Mutating a minibinder against a Nitrospirota adaptor protein

The target is an adaptor protein from unclassified Nitrospirota, or possibly one domain of it: MPTEITTTGTDTGLDARVIVFNCECHTYQQVIALFCQYIPGMTSSKAFELAWEIDHDGEAVVFAGPLKQAEEIAAKLAGGGLRVAVQ

The starting design is a 92-residue minibinder: GPSRIEERSPAERREYNRAMKRFIKEELRQLLRLVASNDPDFASLRARIRELLEQAEQLDEDGDDAYARLRQLIDALFEVIERVQRVIAAQQ

Predicted structure:
Amino acid sequence: MPTEITTTGTDTGLDARVIVFNCECHTYQQVIALFCQYIPGMTSSKAFELAWEIDHDGEAVVFAGPLKQAEEIAAKLAGGGLRVAVQ
Amino acid sequence: GPSRIEERSPAERREYNRAMKRFIKEELRQLLRLVASNDPDFASLRARIRELLEQAEQLDEDGDDAYARLRQLIDALFEVIERVQRVIAAQQ
């Protein structure tokens, strides 16, 4: 009796991560707006926290999840002019 | 993972709260200037912006619940920003 699981199997325990770096090219309001527009579940309060962390630490993880979704979010944030990586 | 300001040092948490309060006040003042005309389309929004600005000015950033109150204020700020943008778009 074939039981086929079409997913990629078991959870590897690792999400893909979208990392945003400090660039001095955006105001906090601009960064918060981009995060709220493109990152699912983002609130303005969380976006401000992330913007502050980027400003003070040089970078922050702004999303963690499936690779395809991380790549889509990163492309949109980069389209807004942010320095972004997916790991 | 998501940022956890609450896990930072007391000095960093104070600086964060001060930065957030300053940001909220500056943005509300800018909004108020943007909608300062007597245009009736902005009447309720002007009242709301003034209310939020008074709340921000009265908030003690060193108080026990400052972090939670600032988070509520910044969410309310961005709700008002969105509403102002909608009114402007509808006028065009």

All structures and binding outcomes here are computed predictions; nothing has been measured.

In the first trial, R4N and A19D leave the binder's predicted hold on the target tighter than at the start. A19, in the binder's first helix, only grazes target F48 and W52, whereas aspartate lies against W52 and hydrogen bonds to it, presumably through the indole NH. Binder E15 also settles against W52, while N4, in the N-terminal loop, just brushes target E49 and E53. I suspect D19 matters more, though the two are not separated. Both mutations are carried forward.

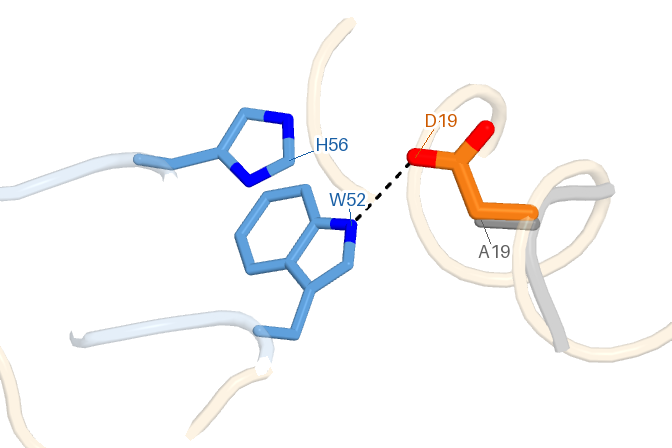
A19D beside target W52 and H56, with the old side chain in gray, the new one in orange and target residues in blue. Throughout, dashed lines are the polar contacts of just the one model drawn; the description keeps to bonds found in a majority of the models.

With R8Y, E15S and I74L, predicted affinity falls far below that of the best design so far. Y8 in the loop still meets target W52 but cannot replace arginine's salt bridge to target D57. The short S15 hardly reaches W52 and loses a hydrogen bond to target H56. In the third helix, L74 keeps isoleucine's contacts with target S45 and F48, although neighboring D75 loses its bond to the S45 backbone. Any of these losses could contribute.

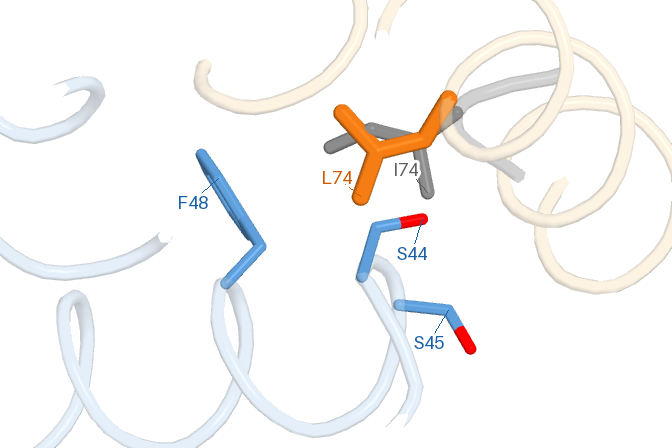
I74L with target S44, S45 and F48.

Trial 3 makes two mutations in the first helix, M20G and F23Y. The predicted outcome for binding is essentially no change, and neither is kept. Tyrosine sits against target Y28, I32 and F48 just as phenylalanine does. Glycine gives up most of methionine's contact with F48, while binder I74 picks up target S44. Position 20 seems to bear little load, unless the other changes compensate.

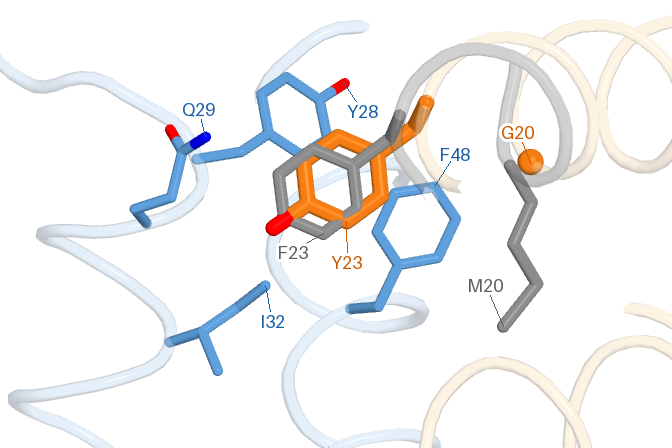
F23Y and M20G with target Y28, Q29, I32 and F48.

The binder bearing P2A, D19N and F23H is predicted to underperform the best design so far by a wide margin. Position 2 has no lasting target contact either way. N19, though close to aspartate in shape, loses the hydrogen bond to target W52, and binder E15 slips off that ring. H23 keeps target Y28 and F48 but loses I32, which suggests that a smaller, more polar ring suits this hydrophobic patch poorly.

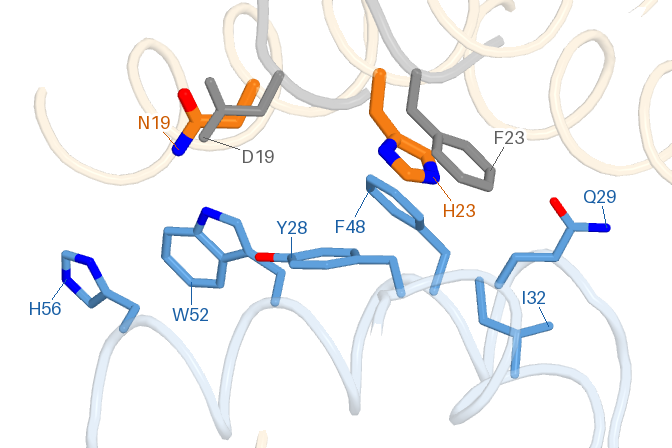
F23H and D19N with target Y28, I32, F48 and W52.

If I had to sum up the prediction for D19I with F23M, it would be much worse. Isoleucine trades the hydrogen bond to target W52 for contact with target Y28 and F48, while M23 retains only F48 among phenylalanine's partners. Binder I5 also lets go of target E49, and binder E15 of W52. Hydrophobicity alone apparently cannot replace a well-placed acceptor and a broad ring.

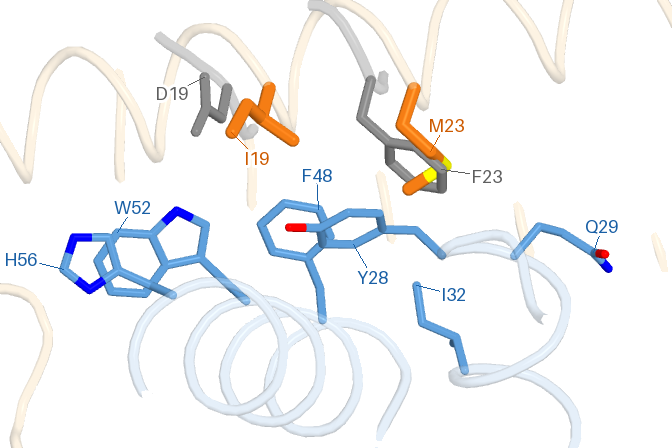
F23M and D19I near target Y28, I32, F48 and W52.

In trial 6, D19M, E27H and D75Q leave the modelled hold looser than in the best design so far. M19 rests on target W52 and H56 without aspartate's hydrogen bond, and binder E15 again leaves W52. Q75 still bonds to target S45, but no longer to its backbone. H27, in the first helix, gains a hydrogen bond to target Q29, seemingly too little to offset replacing both aspartates.

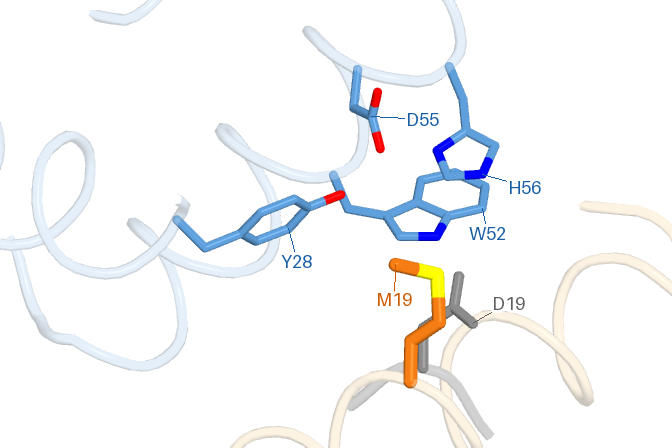
D19M with target Y28, W52, D55 and H56.

With M20F and F78L, computed affinity drops steeply. The variant cannot be placed reliably on the target, so I can reason only from the old contacts. F78, in the binder's third helix, covers target Q29, I32 and S44, and leucine may be too small for that surface. A rigid ring at position 20 might also crowd target F48, where methionine can flex.

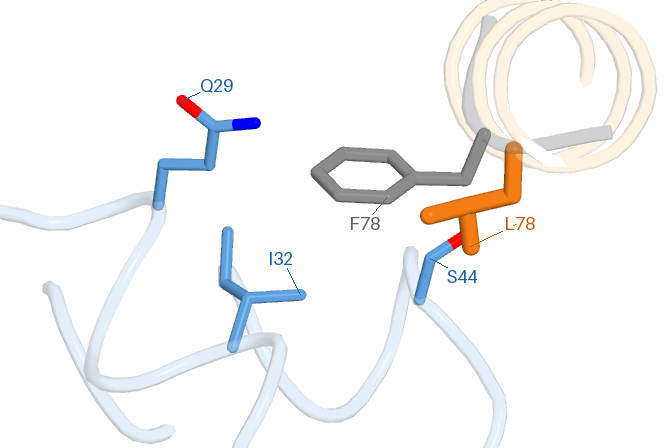
F78L laid onto the earlier design's pose, with target Q29, I32 and S44.

Trial 8 alters the third helix with R71K, I74V and D75Y. The predicted outcome is a large decline, and the binding geometry becomes uncertain. All three original residues meet target S45: R71 leans on it, I74 spans it and target F48, and D75 hydrogen bonds to its backbone. Valine offers less packing surface, and tyrosine probably cannot fit where a compact carboxylate does.

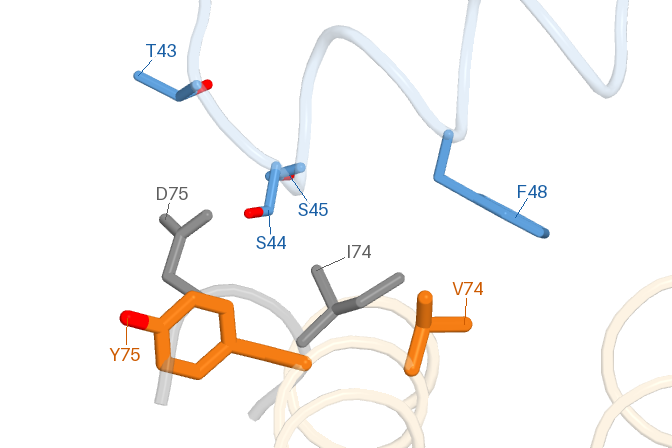
I74V and D75Y with target T43, S44, S45 and F48.

The binder carrying Y16N and D75L is expected to do far worse than the best design so far. There is no trustworthy arrangement to inspect, but Y16, in the first helix, normally lies across target F48, E49 and W52, a span asparagine is unlikely to cover. The L75 side chain, for its part, cannot hydrogen bond to the backbone of target S45.

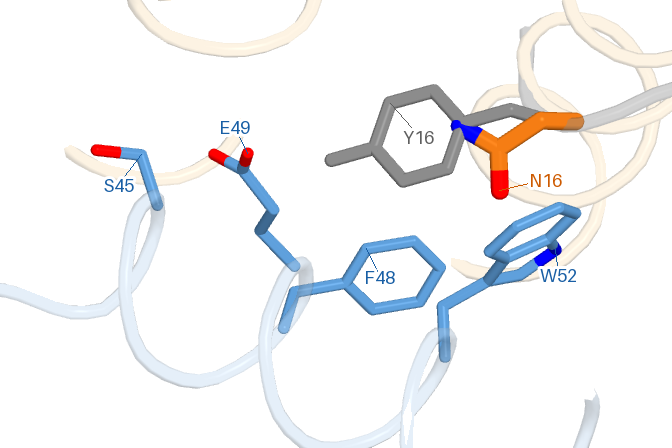
Y16N laid onto the earlier design's pose, with target F48, E49 and W52.

My short verdict on E12W, Y67F and I74V is much worse predicted binding. W12, in the first helix, makes fuller contact with target W52, but binder R8 loses its own contact there, so the gain may be only an exchange. In the third helix, F67 lacks the hydroxyl that bonds to target E49, and the shorter V74 touches target S44 and S45 but no longer F48.

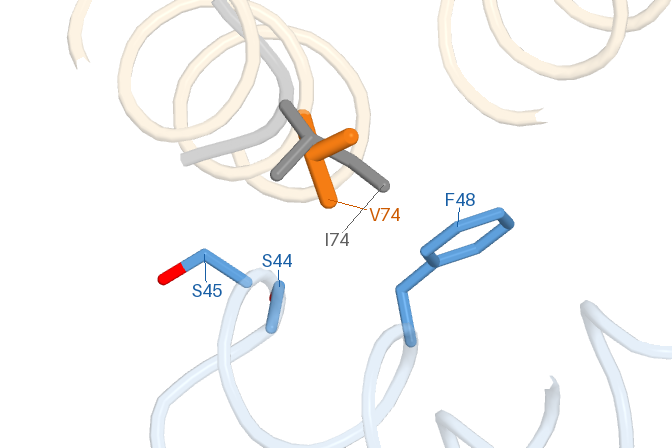
I74V beside target S44, S45 and F48.

In trial 11, Y16F and F23Y leave the predicted hold about as it was, and the pair is not adopted. F16 still covers target F48, E49 and W52, and Y23 still covers target Y28, I32 and F48. Binder S3 adds a backbone hydrogen bond to target K46 without evident benefit. I infer that the ring does the work at both mutated positions, with the hydroxyl optional.

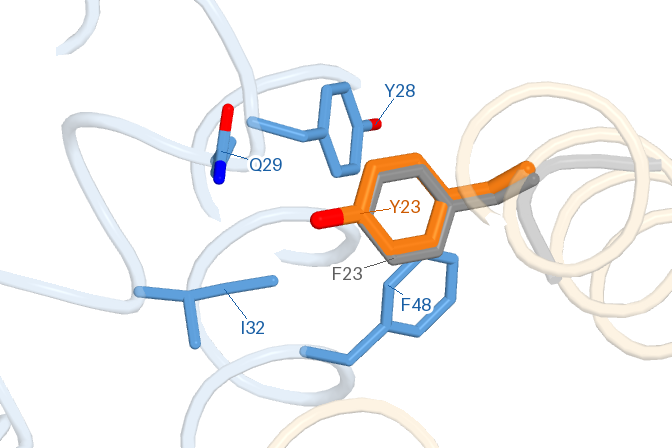
F23Y among target Y28, Q29, I32 and F48.

With E27Y and F78H, predicted affinity falls. The binder sits differently here: whereas E27 only skims target Q29, Y27 hydrogen bonds to it and spreads over target Y28, I32 and F48. H78, however, leaves target Q29, I32 and S44 for S45. The richer contacts at position 27 may therefore come at the expense of the third helix's seating.

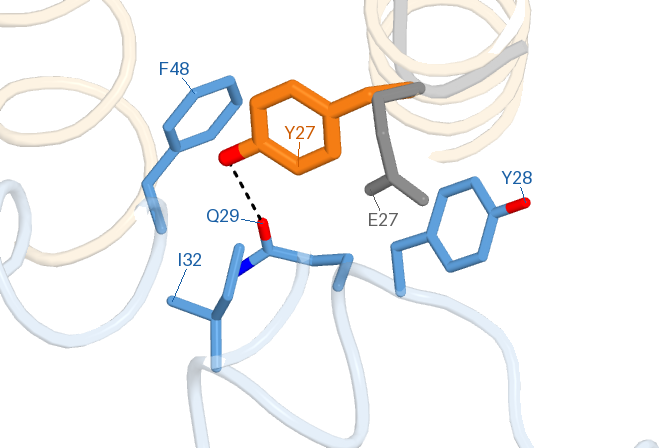
E27Y with target Y28, Q29, I32 and F48, the old binder laid onto the new pose.

Trial 13 introduces D19L and I74E. The result is a steep decline in predicted binding, with no dependable placement of the binder. Leucine cannot accept the hydrogen bond from target W52, and glutamate would put a charge where isoleucine rests against target S45 and F48. Stripping water from that carboxylate is plausibly costly, but either mutation could be responsible.

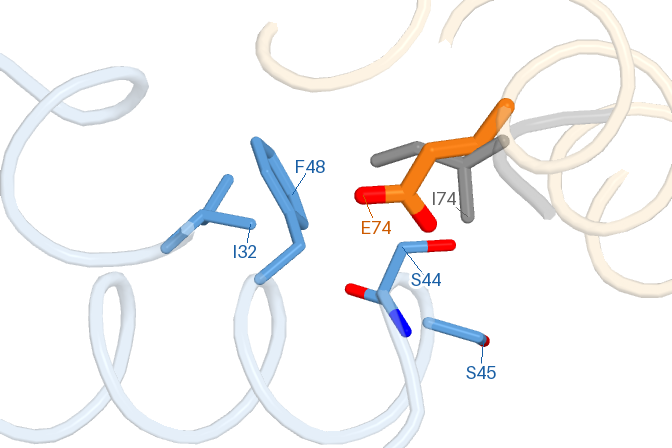
I74E with target I32, S44, S45 and F48.

The binder with S3A and D75W falls far short of the best design so far in predicted binding. Its position on the target is unresolved. S3, in the loop, has only glancing contact with target K46, E49 and E53, so my suspicion rests on D75W, which puts a bulky indole in place of the acceptor for the backbone of target S45.

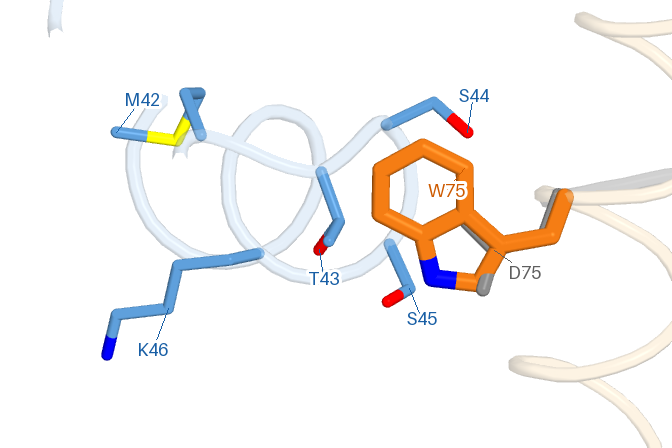
D75W laid onto the earlier design's pose, with target T43, S44, S45 and K46.

In a word, the prediction for Y16F, M20L and F78W is better. F16 retains target F48, E49 and W52, and L20 stays against F48. The larger W78 keeps target Q29, I32 and S44 and extends to A33. Meanwhile, binder F23 and E27 close onto Q29 and binder R71 forms a salt bridge with E49, although binder I5 loses its backbone bond to that glutamate. Wider coverage by the indole is an attractive explanation, but it is not tested alone. All three mutations are carried forward.

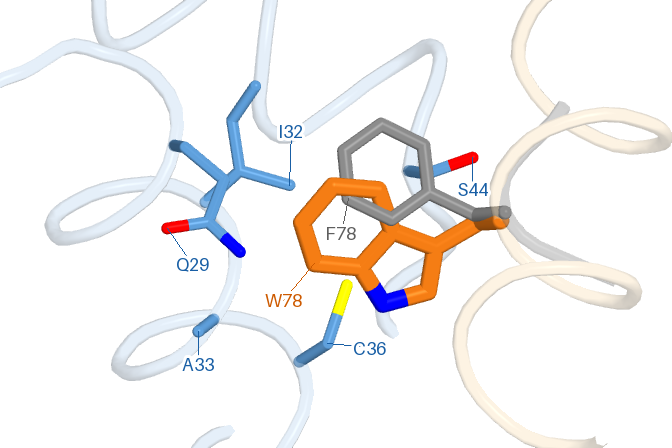
F78W with target Q29, I32, A33, C36 and S44.

In trial 16, E15Y, D19M and D75L leave the predicted hold far looser than in the new best design so far. The complex is too uncertain to read, but each mutation replaces a hydrogen-bonding carboxylate. In the parent, E15 bonds to target H56, D19 to target W52, and D75 to both the backbone and side chains of target S44 and S45. Losing these together probably explains the drop.

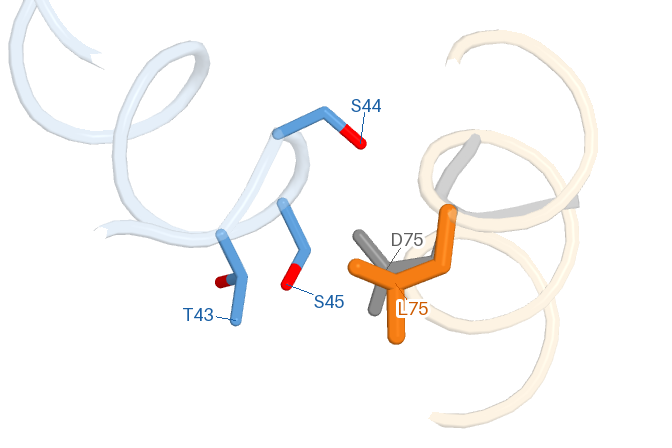
D75L laid onto the earlier design's pose, with target T43, S44 and S45.

With R8Y, F16K and D75N, expected affinity falls sharply, and again no credible binding mode emerges. Y8 removes the charge that pairs with target D57, and K16 puts a flexible, charged chain where a ring meets target F48 and W52. N75 keeps aspartate's size but swaps an acceptor oxygen for a donor, which may suit the target's serines less well.

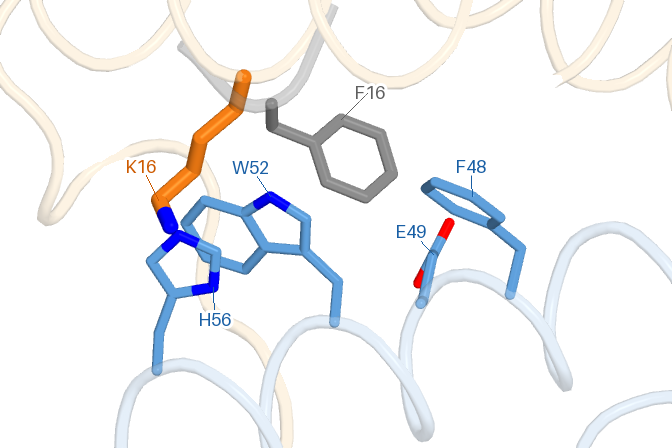
F16K laid onto the earlier design's pose, with target F48, E49, W52 and H56.

The best design overall comes from trial 15, carries R4N, Y16F, A19D, M20L and F78W, and is predicted to bind far better than the start: GPSNIEERSPAERREFNRDLKRFIKEELRQLLRLVASNDPDFASLRARIRELLEQAEQLDEDGDDAYARLRQLIDALWEVIERVQRVIAAQQ

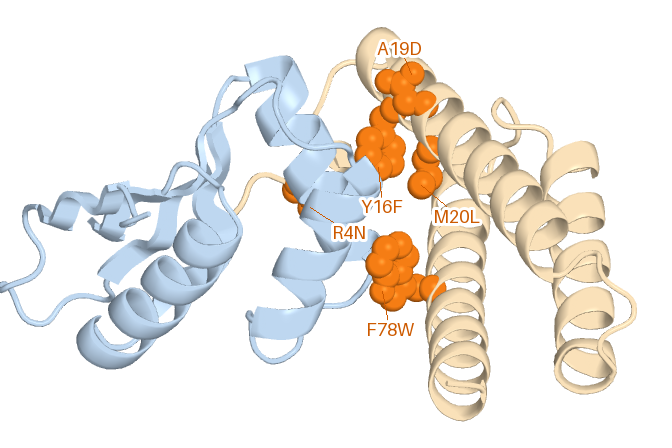
The whole final complex, with the target in pale blue, the binder in pale orange and side chains that differ from the start as orange spheres.

For this target, the predictions favor aromatic and aliphatic packing bordered by specific polar contacts. Binder positions 16 and 23 take phenylalanine or tyrosine, the first over target F48 and W52, the second over target Y28, I32 and F48. Position 78 suits a large hydrophobic ring, with tryptophan reaching target A33. Isoleucine at 74 and leucine at 20 complete the packing around F48, though position 20 looks less essential.

Around that core, the predictions favor binder D75 against target S44 and S45, D19 against target W52, E15 against target H56, R8 against target D57, and Y67 and R71 against target E49. Since the mutations all come in groups, these individual preferences remain inferences. The changes to avoid appear to be replacing either aspartate, putting smaller or nonaromatic residues at 16, 23 or 78, shortening or charging position 74, and adding bulk at the cost of an existing hydrogen bond or salt bridge.